A leucine on a short helix stands out in this site on coenzyme PQQ synthesis protein D: four residues of the starting binder converge on it, three against its side chain and one at its backbone. Nearby, the target's strands present a mix of hydrophobic and charged side chains.

Target sequence: MKIKDGFLLKEIEGDCVVIPVGENLVDFNSMIVLNKTGMFLWKELGEDKSEEQLIEAVVNEYEDVDEETARRDVEEFVKILREKDLVV

Starting minibinder, 91 residues: MSAEELINILLQQIRNLYLKVRGSEGAEEFEELAKKSLEKLKDFVKTDPSDSEIEKAIDEELEKIKKEMGLSEDFLDVIKEMFEFFVEKVR

Predicted complex (target, then binder):
Amino acid sequence: MKIKDGFLLKEIEGDCVVIPVGENLVDFNSMIVLNKTGMFLWKELGEDKSEEQLIEAVVNEYEDVDEETARRDVEEFVKILREKDLVV
Amino acid sequence: MSAEELINILLQQIRNLYLKVRGSEGAEEFEELAKKSLEKLKDFVKTDPSDSEIEKAIDEELEKIKKEMGLSEDFLDVIKEMFEFFVEKVR
Repeated sequence: MKIKDGFLLKEIEGDCVVIPVGENLVDFNSMIVLNKTGMFLWKELGEDKSEEQLIEAVVNEYEDVDEETARRDVEEFVKILREKDLVV
Repeated sequence: MSAEELINILLQQIRNLYLKVRGSEGAEEFEELAKKSLEKLKDFVKTDPSDSEIEKAIDEELEKIKKEMGLSEDFLDVIKEMFEFFVEKVR
């Protein structure tokens, strides 16, 4: 899976927000704010990756996160991305 | 789609961003300023301006919004992209 083209990740006044650009300004009507883990996973999905690859990336990036916690967080994140139609 | 329909779509996007990062205080004032700016740009485009004249007009509207609302440069950058998209679609 990979993030669709035409979205920016931008920090605005202390919040990290997903911003539609171009034609997505017309089509996308949901506001998404990301925490630090969400920002990390969003950037990882700039290239095509599996959920298992995302889980591995979280465990490698955050020393105090075990695989079970990383799996739960990744599965929840991916669910939100699919519900909002943000991935291909 | 009409210019008026596009204005309403873009105002909803800008309003949603404002409410998220600043809350409800000033949201109606911000939306009215953005609407006035988009309507001015709509009318300005009808005069068949150059690309340079359009860029200057957009920057002038962003400066007015900045002065009135005290928005960050990152927020203004988002508004600028929306104004540029609007002009591209209506010219």

That leucine is the target's Leu25, and the binder meets the site mainly with helices 1 and 4. All structures and outcomes here are computed predictions, untested by experiment. Each round mutates the parent, the best design so far, and is compared with it.

## Round 1: Ser72Asp

Ser72Asp comes out level with the parent in the prediction and is not kept. In a binder loop, serine rests against target Glu13. Aspartate adds backbone-mediated hydrogen bonds there but brings two negative charges together, effects that may cancel.

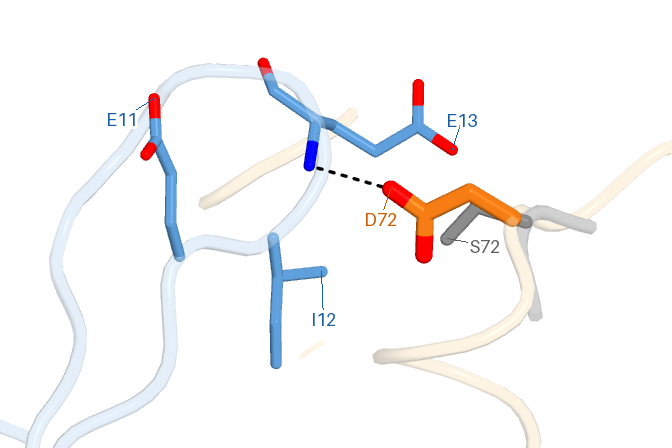
Ser72Asp, with the old side chain in gray, the new one in orange, and target Glu11, Ile12 and Glu13 in blue. The close-ups each come from a single predicted structure, whose polar contacts are dashed; the text counts only contacts that most of the models share.

## Round 2: Asp77Glu

Asp77Glu makes no real difference to the prediction, so aspartate stays. Either acid reaches from helix 4 to form a salt bridge with target Lys10, whose flexibility probably accommodates both lengths.

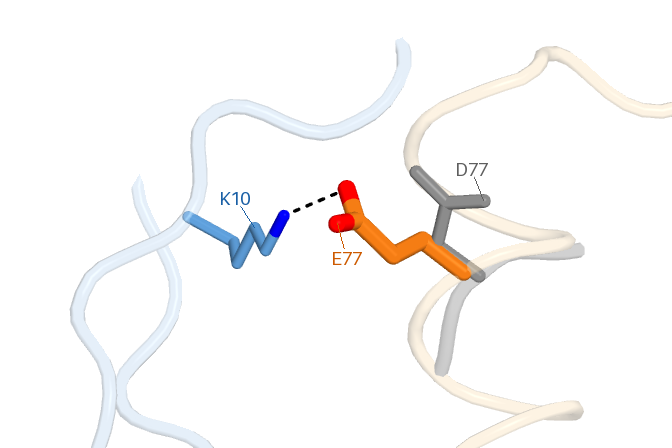
Asp77Glu beside target Lys10.

## Round 3: Arg22Ala

Arg22Ala falls far behind in the prediction and is dropped. The helix 1 arginine lies against target Glu13 and pairs with its charge. With alanine, the binder cannot be placed reliably, suggesting that this pairing helps anchor it.

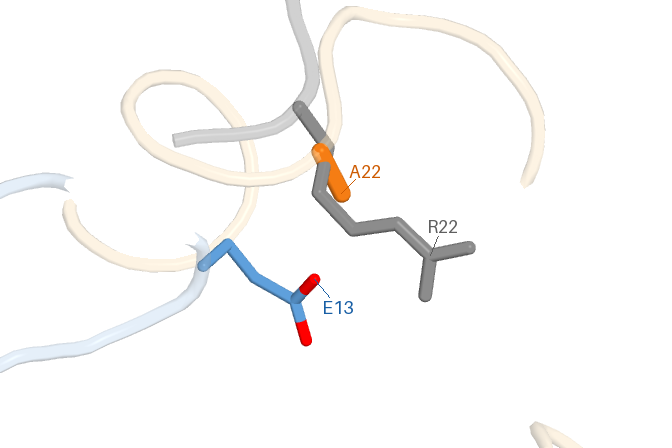
Arg22Ala beside target Glu13.

## Round 4: Leu17Trp

With Leu17Trp, the design comes out far behind, and the parent stands. Leucine on helix 1 nestles among target Ile12, Val17, Ile19 and Met31. The mutant's modelled position is uncertain, perhaps because tryptophan is too bulky for this hydrophobic patch.

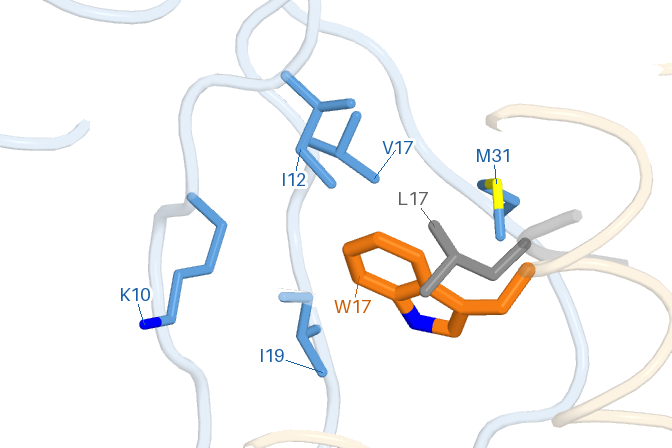
Leu17Trp with target Lys10, Ile12, Val17, Ile19 and Met31.

## Round 5: Lys89Gln

Lys89Gln roughly ties with the parent and is set aside. Lysine on helix 4 forms a salt bridge with target Glu23, while glutamine finds no lasting partner on the target. That bridge appears to contribute little.

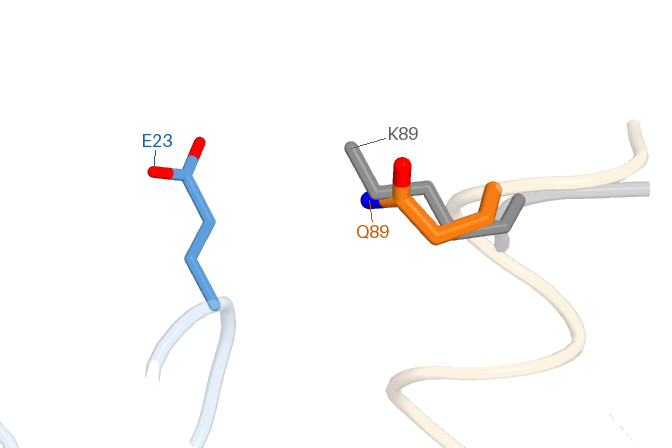
Lys89Gln with target Glu23.

## Round 6: Gln13His

Gln13His comes out ahead in the prediction and is carried forward. Glutamine on helix 1 hydrogen-bonds to the backbone of target Leu25 and Phe28. Histidine keeps both bonds and also lays its ring against Leu25 and Asn29, a plausible source of the gain.

Contacts shift elsewhere too: binder Lys20 gains a salt bridge to target Asp15, for example, while binder Ile9 leaves target Val26.

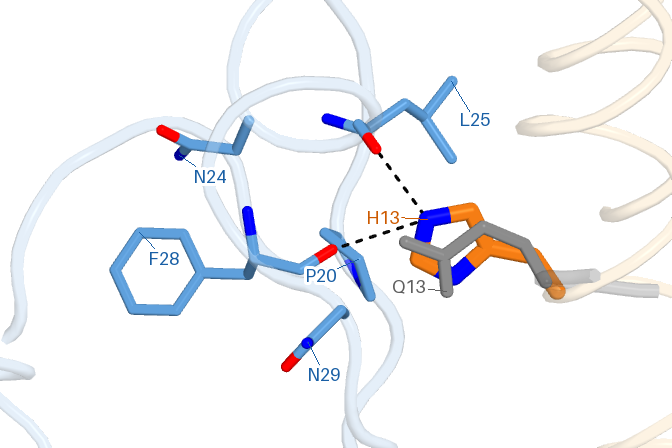
Gln13His among target Pro20, Asn24, Leu25, Phe28 and Asn29.

## Round 7: Asn16Gln

The prediction puts Asn16Gln about even with the new parent, and it is not adopted. Asparagine on helix 1 only grazes target Asn29 and Met31. The longer glutamine hydrogen-bonds to the Asn29 backbone, but may simply be trading away a similar bond to water.

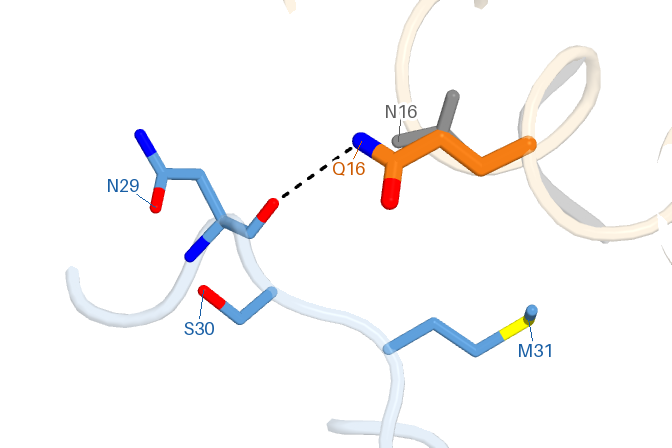
Asn16Gln near target Asn29, Ser30 and Met31.

## Round 8: Lys20Ile and Phe75Met

Together, Lys20Ile and Phe75Met move the design ahead in the prediction, and both join His13 in the parent. On helix 1, isoleucine gives up lysine's salt bridge to target Asp15, keeps its contacts with Met31 and Val33, and adds Val17. A branched hydrocarbon seems well suited to those nonpolar neighbors. On helix 4, methionine touches target Ile12, as phenylalanine did.

Among other shifts, binder Ser72 gains a hydrogen bond to target Glu13, and binder Leu17 loses target Ile12 and Ile19. Neither mutation is tried alone, so the gain belongs to the pair.

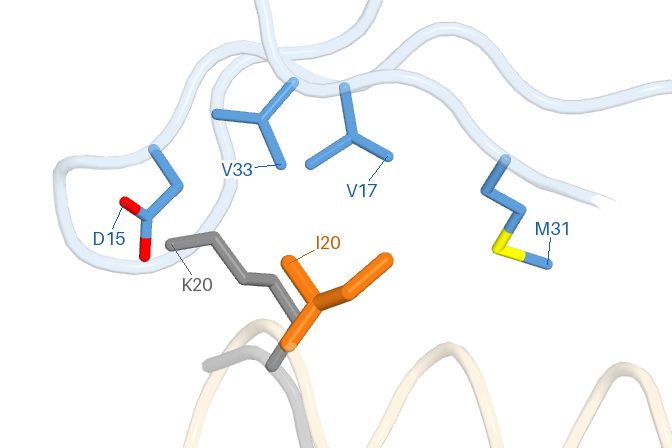
Lys20Ile with target Asp15, Val17, Met31 and Val33.

## Round 9: Met82Tyr

Met82Tyr lands behind the parent and is discarded. Methionine on helix 4 touches target Leu25, and tyrosine reaches Ile19 as well. However, binder Phe85 loses target Val26, so the larger ring may disturb the packing next door.

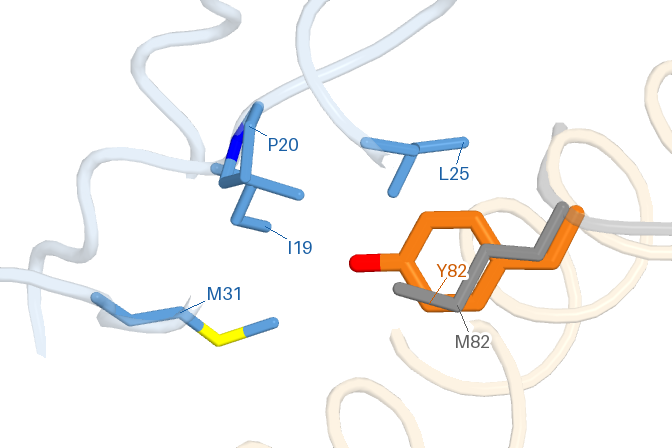
Met82Tyr with target Ile19, Pro20, Leu25 and Met31.

## Round 10: Lys89Arg

Lys89Arg leaves the prediction about where it was, and lysine remains. Arginine preserves the salt bridge to target Glu23. Since glutamine is also tolerated in round 5, this helix 4 position looks permissive.

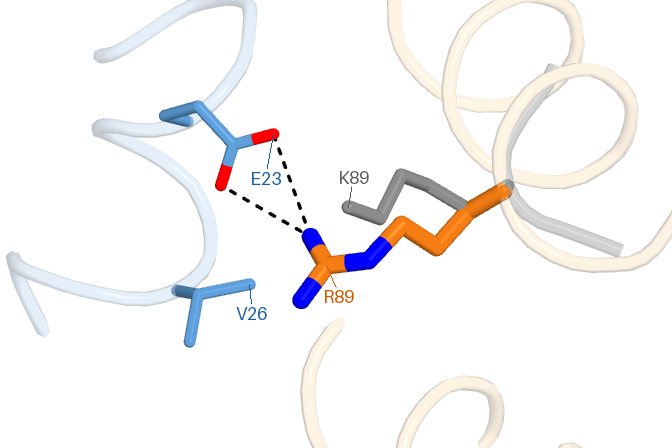
Lys89Arg near target Glu23 and Val26.

## Round 11: His13Arg and Lys89His

Combining His13Arg with Lys89His puts the design far behind, and neither is kept. Arginine retains the hydrogen bonds to the backbone of target Leu25 and Phe28 and adds one to Val26, but loses the Met31 contact that histidine makes in this parent. At binder position 89, the salt bridge to target Glu23 dwindles to a glancing touch. Confining arginine's charge could be costly, but the contacts offer no clear explanation, and the two effects cannot be separated.

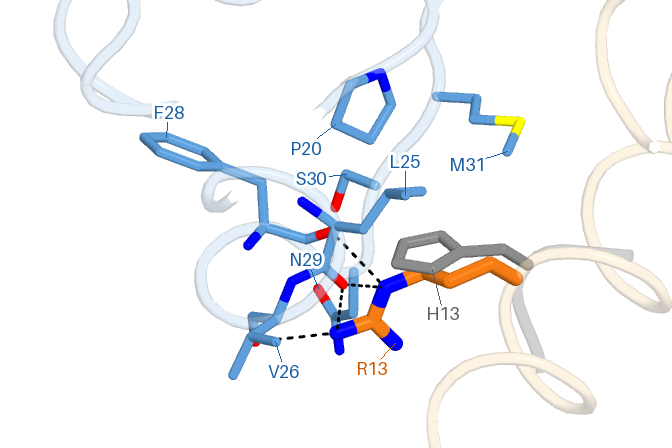
His13Arg amid target residues including Leu25, Val26, Phe28, Asn29 and Met31.

## Round 12: Phe85Glu

Phe85Glu trails the parent by a wide margin in the prediction and is dropped. From helix 4, phenylalanine covers target Gly22, Glu23, Leu25 and Val26, whereas glutamate touches only Leu25. Lost hydrophobic coverage is a likely cause, possibly compounded by an acid near Glu23.

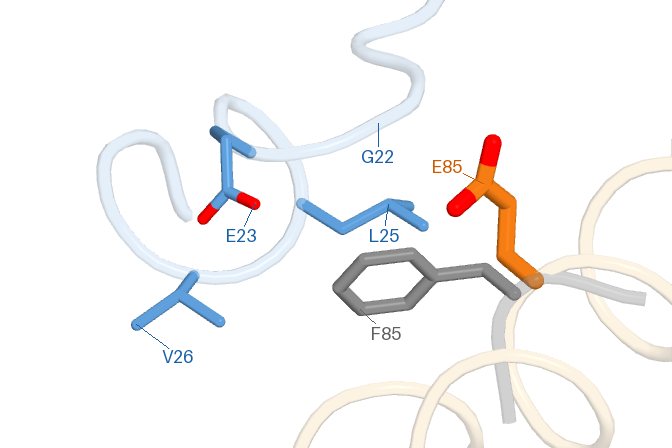
Phe85Glu with target Gly22, Glu23, Leu25 and Val26.

## Round 13: Val21Arg

Val21Arg comes out behind, so the binder keeps its helix 1 valine. Both side chains touch target Ile12 and Glu13, and arginine adds a salt bridge to the latter. Meanwhile, binder Ser72 loses its hold on Glu13 and binder Ile20 parts from target Val33. The new bridge seems to be worth less than what it displaces.

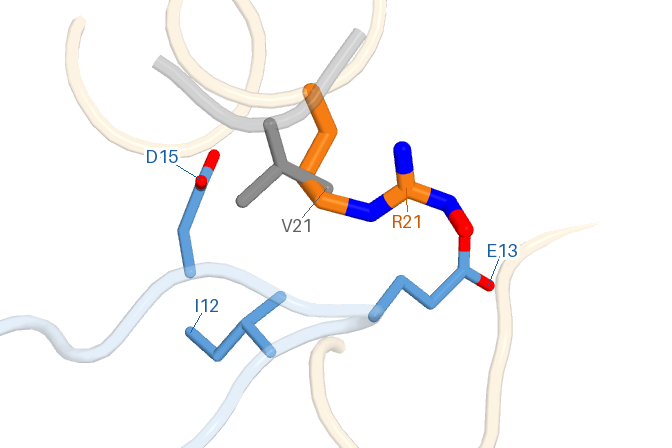
Val21Arg near target Ile12, Glu13 and Asp15.

## Round 14: Asp74Glu

Asp74Glu finishes on a par with the parent and is not retained. Both acids sit against target Lys10 and Ile12 from helix 4, but glutamate lacks the salt bridge to Lys10. Binder Asp77 still pairs with that lysine, which may be enough.

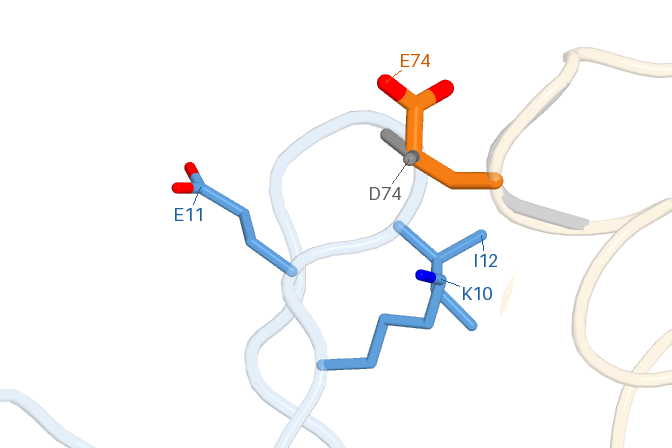
Asp74Glu beside target Lys10, Glu11 and Ile12.

## Round 15: Met82Ile

With Met82Ile, the prediction is essentially unchanged, and methionine stays. Isoleucine maintains the contact with target Leu25. Taken with the tyrosine result, this suggests that a medium-sized nonpolar side chain suits this spot on helix 4.

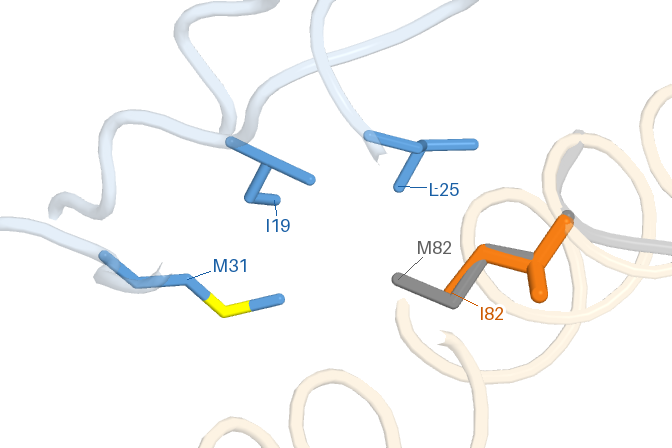
Met82Ile with target Ile19, Leu25 and Met31.

## Round 16: Leu10Tyr

Leu10Tyr ends up far behind in the prediction and is discarded. Either helix 1 side chain touches target Leu25, but with tyrosine, binder Met1 leaves target Val26 and binder Asp74 loses its salt bridge to target Lys10. The extra bulk may nudge the whole binder out of position.

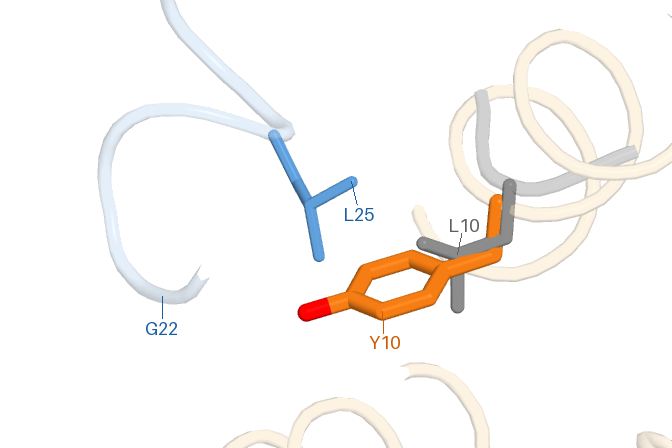
Leu10Tyr beside target Gly22 and Leu25.

## What this target wants

The best design overall is the one from round 8. It carries Gln13His, Lys20Ile and Phe75Met, comes out far ahead of the start in the prediction, and has a confidently modelled interface.

Final sequence: MSAEELINILLQHIRNLYLIVRGSEGAEEFEELAKKSLEKLKDFVKTDPSDSEIEKAIDEELEKIKKEMGLSEDMLDVIKEMFEFFVEKVR

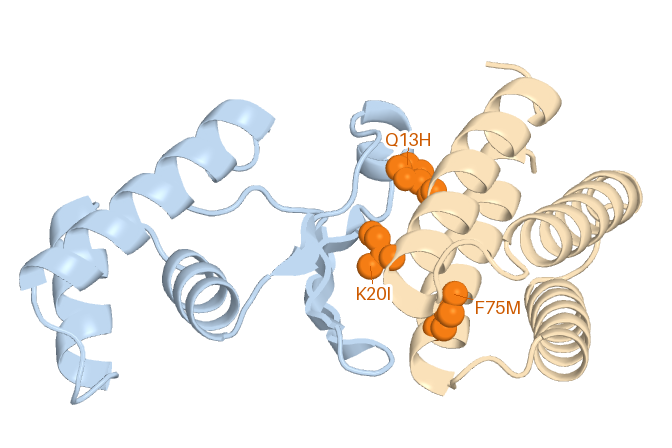
The final complex, with the target in pale blue, the binder in pale orange, and side chains that differ from the start as orange spheres.

Around target Leu25, the predictions favor a fitted hydrophobic cover: leucine at binder position 10, methionine or isoleucine at 82, and phenylalanine at 85. Histidine at 13 combines packing with hydrogen bonds to the target backbone. Over the target's strands, they favor the binder's nonpolar Leu17 and Val21, plus Ile20 and Met75 as a pair.

Among the binder's charges, Arg22 opposite target Glu13 appears important. Positions 74 and 77 accept either acid near target Lys10, and 89 can do without its salt bridge. The predictions argue against bulky rings at binder positions 10, 17 and 82, glutamate at 85, arginine at 21, and Arg13 combined with His89, even where those changes add a contact.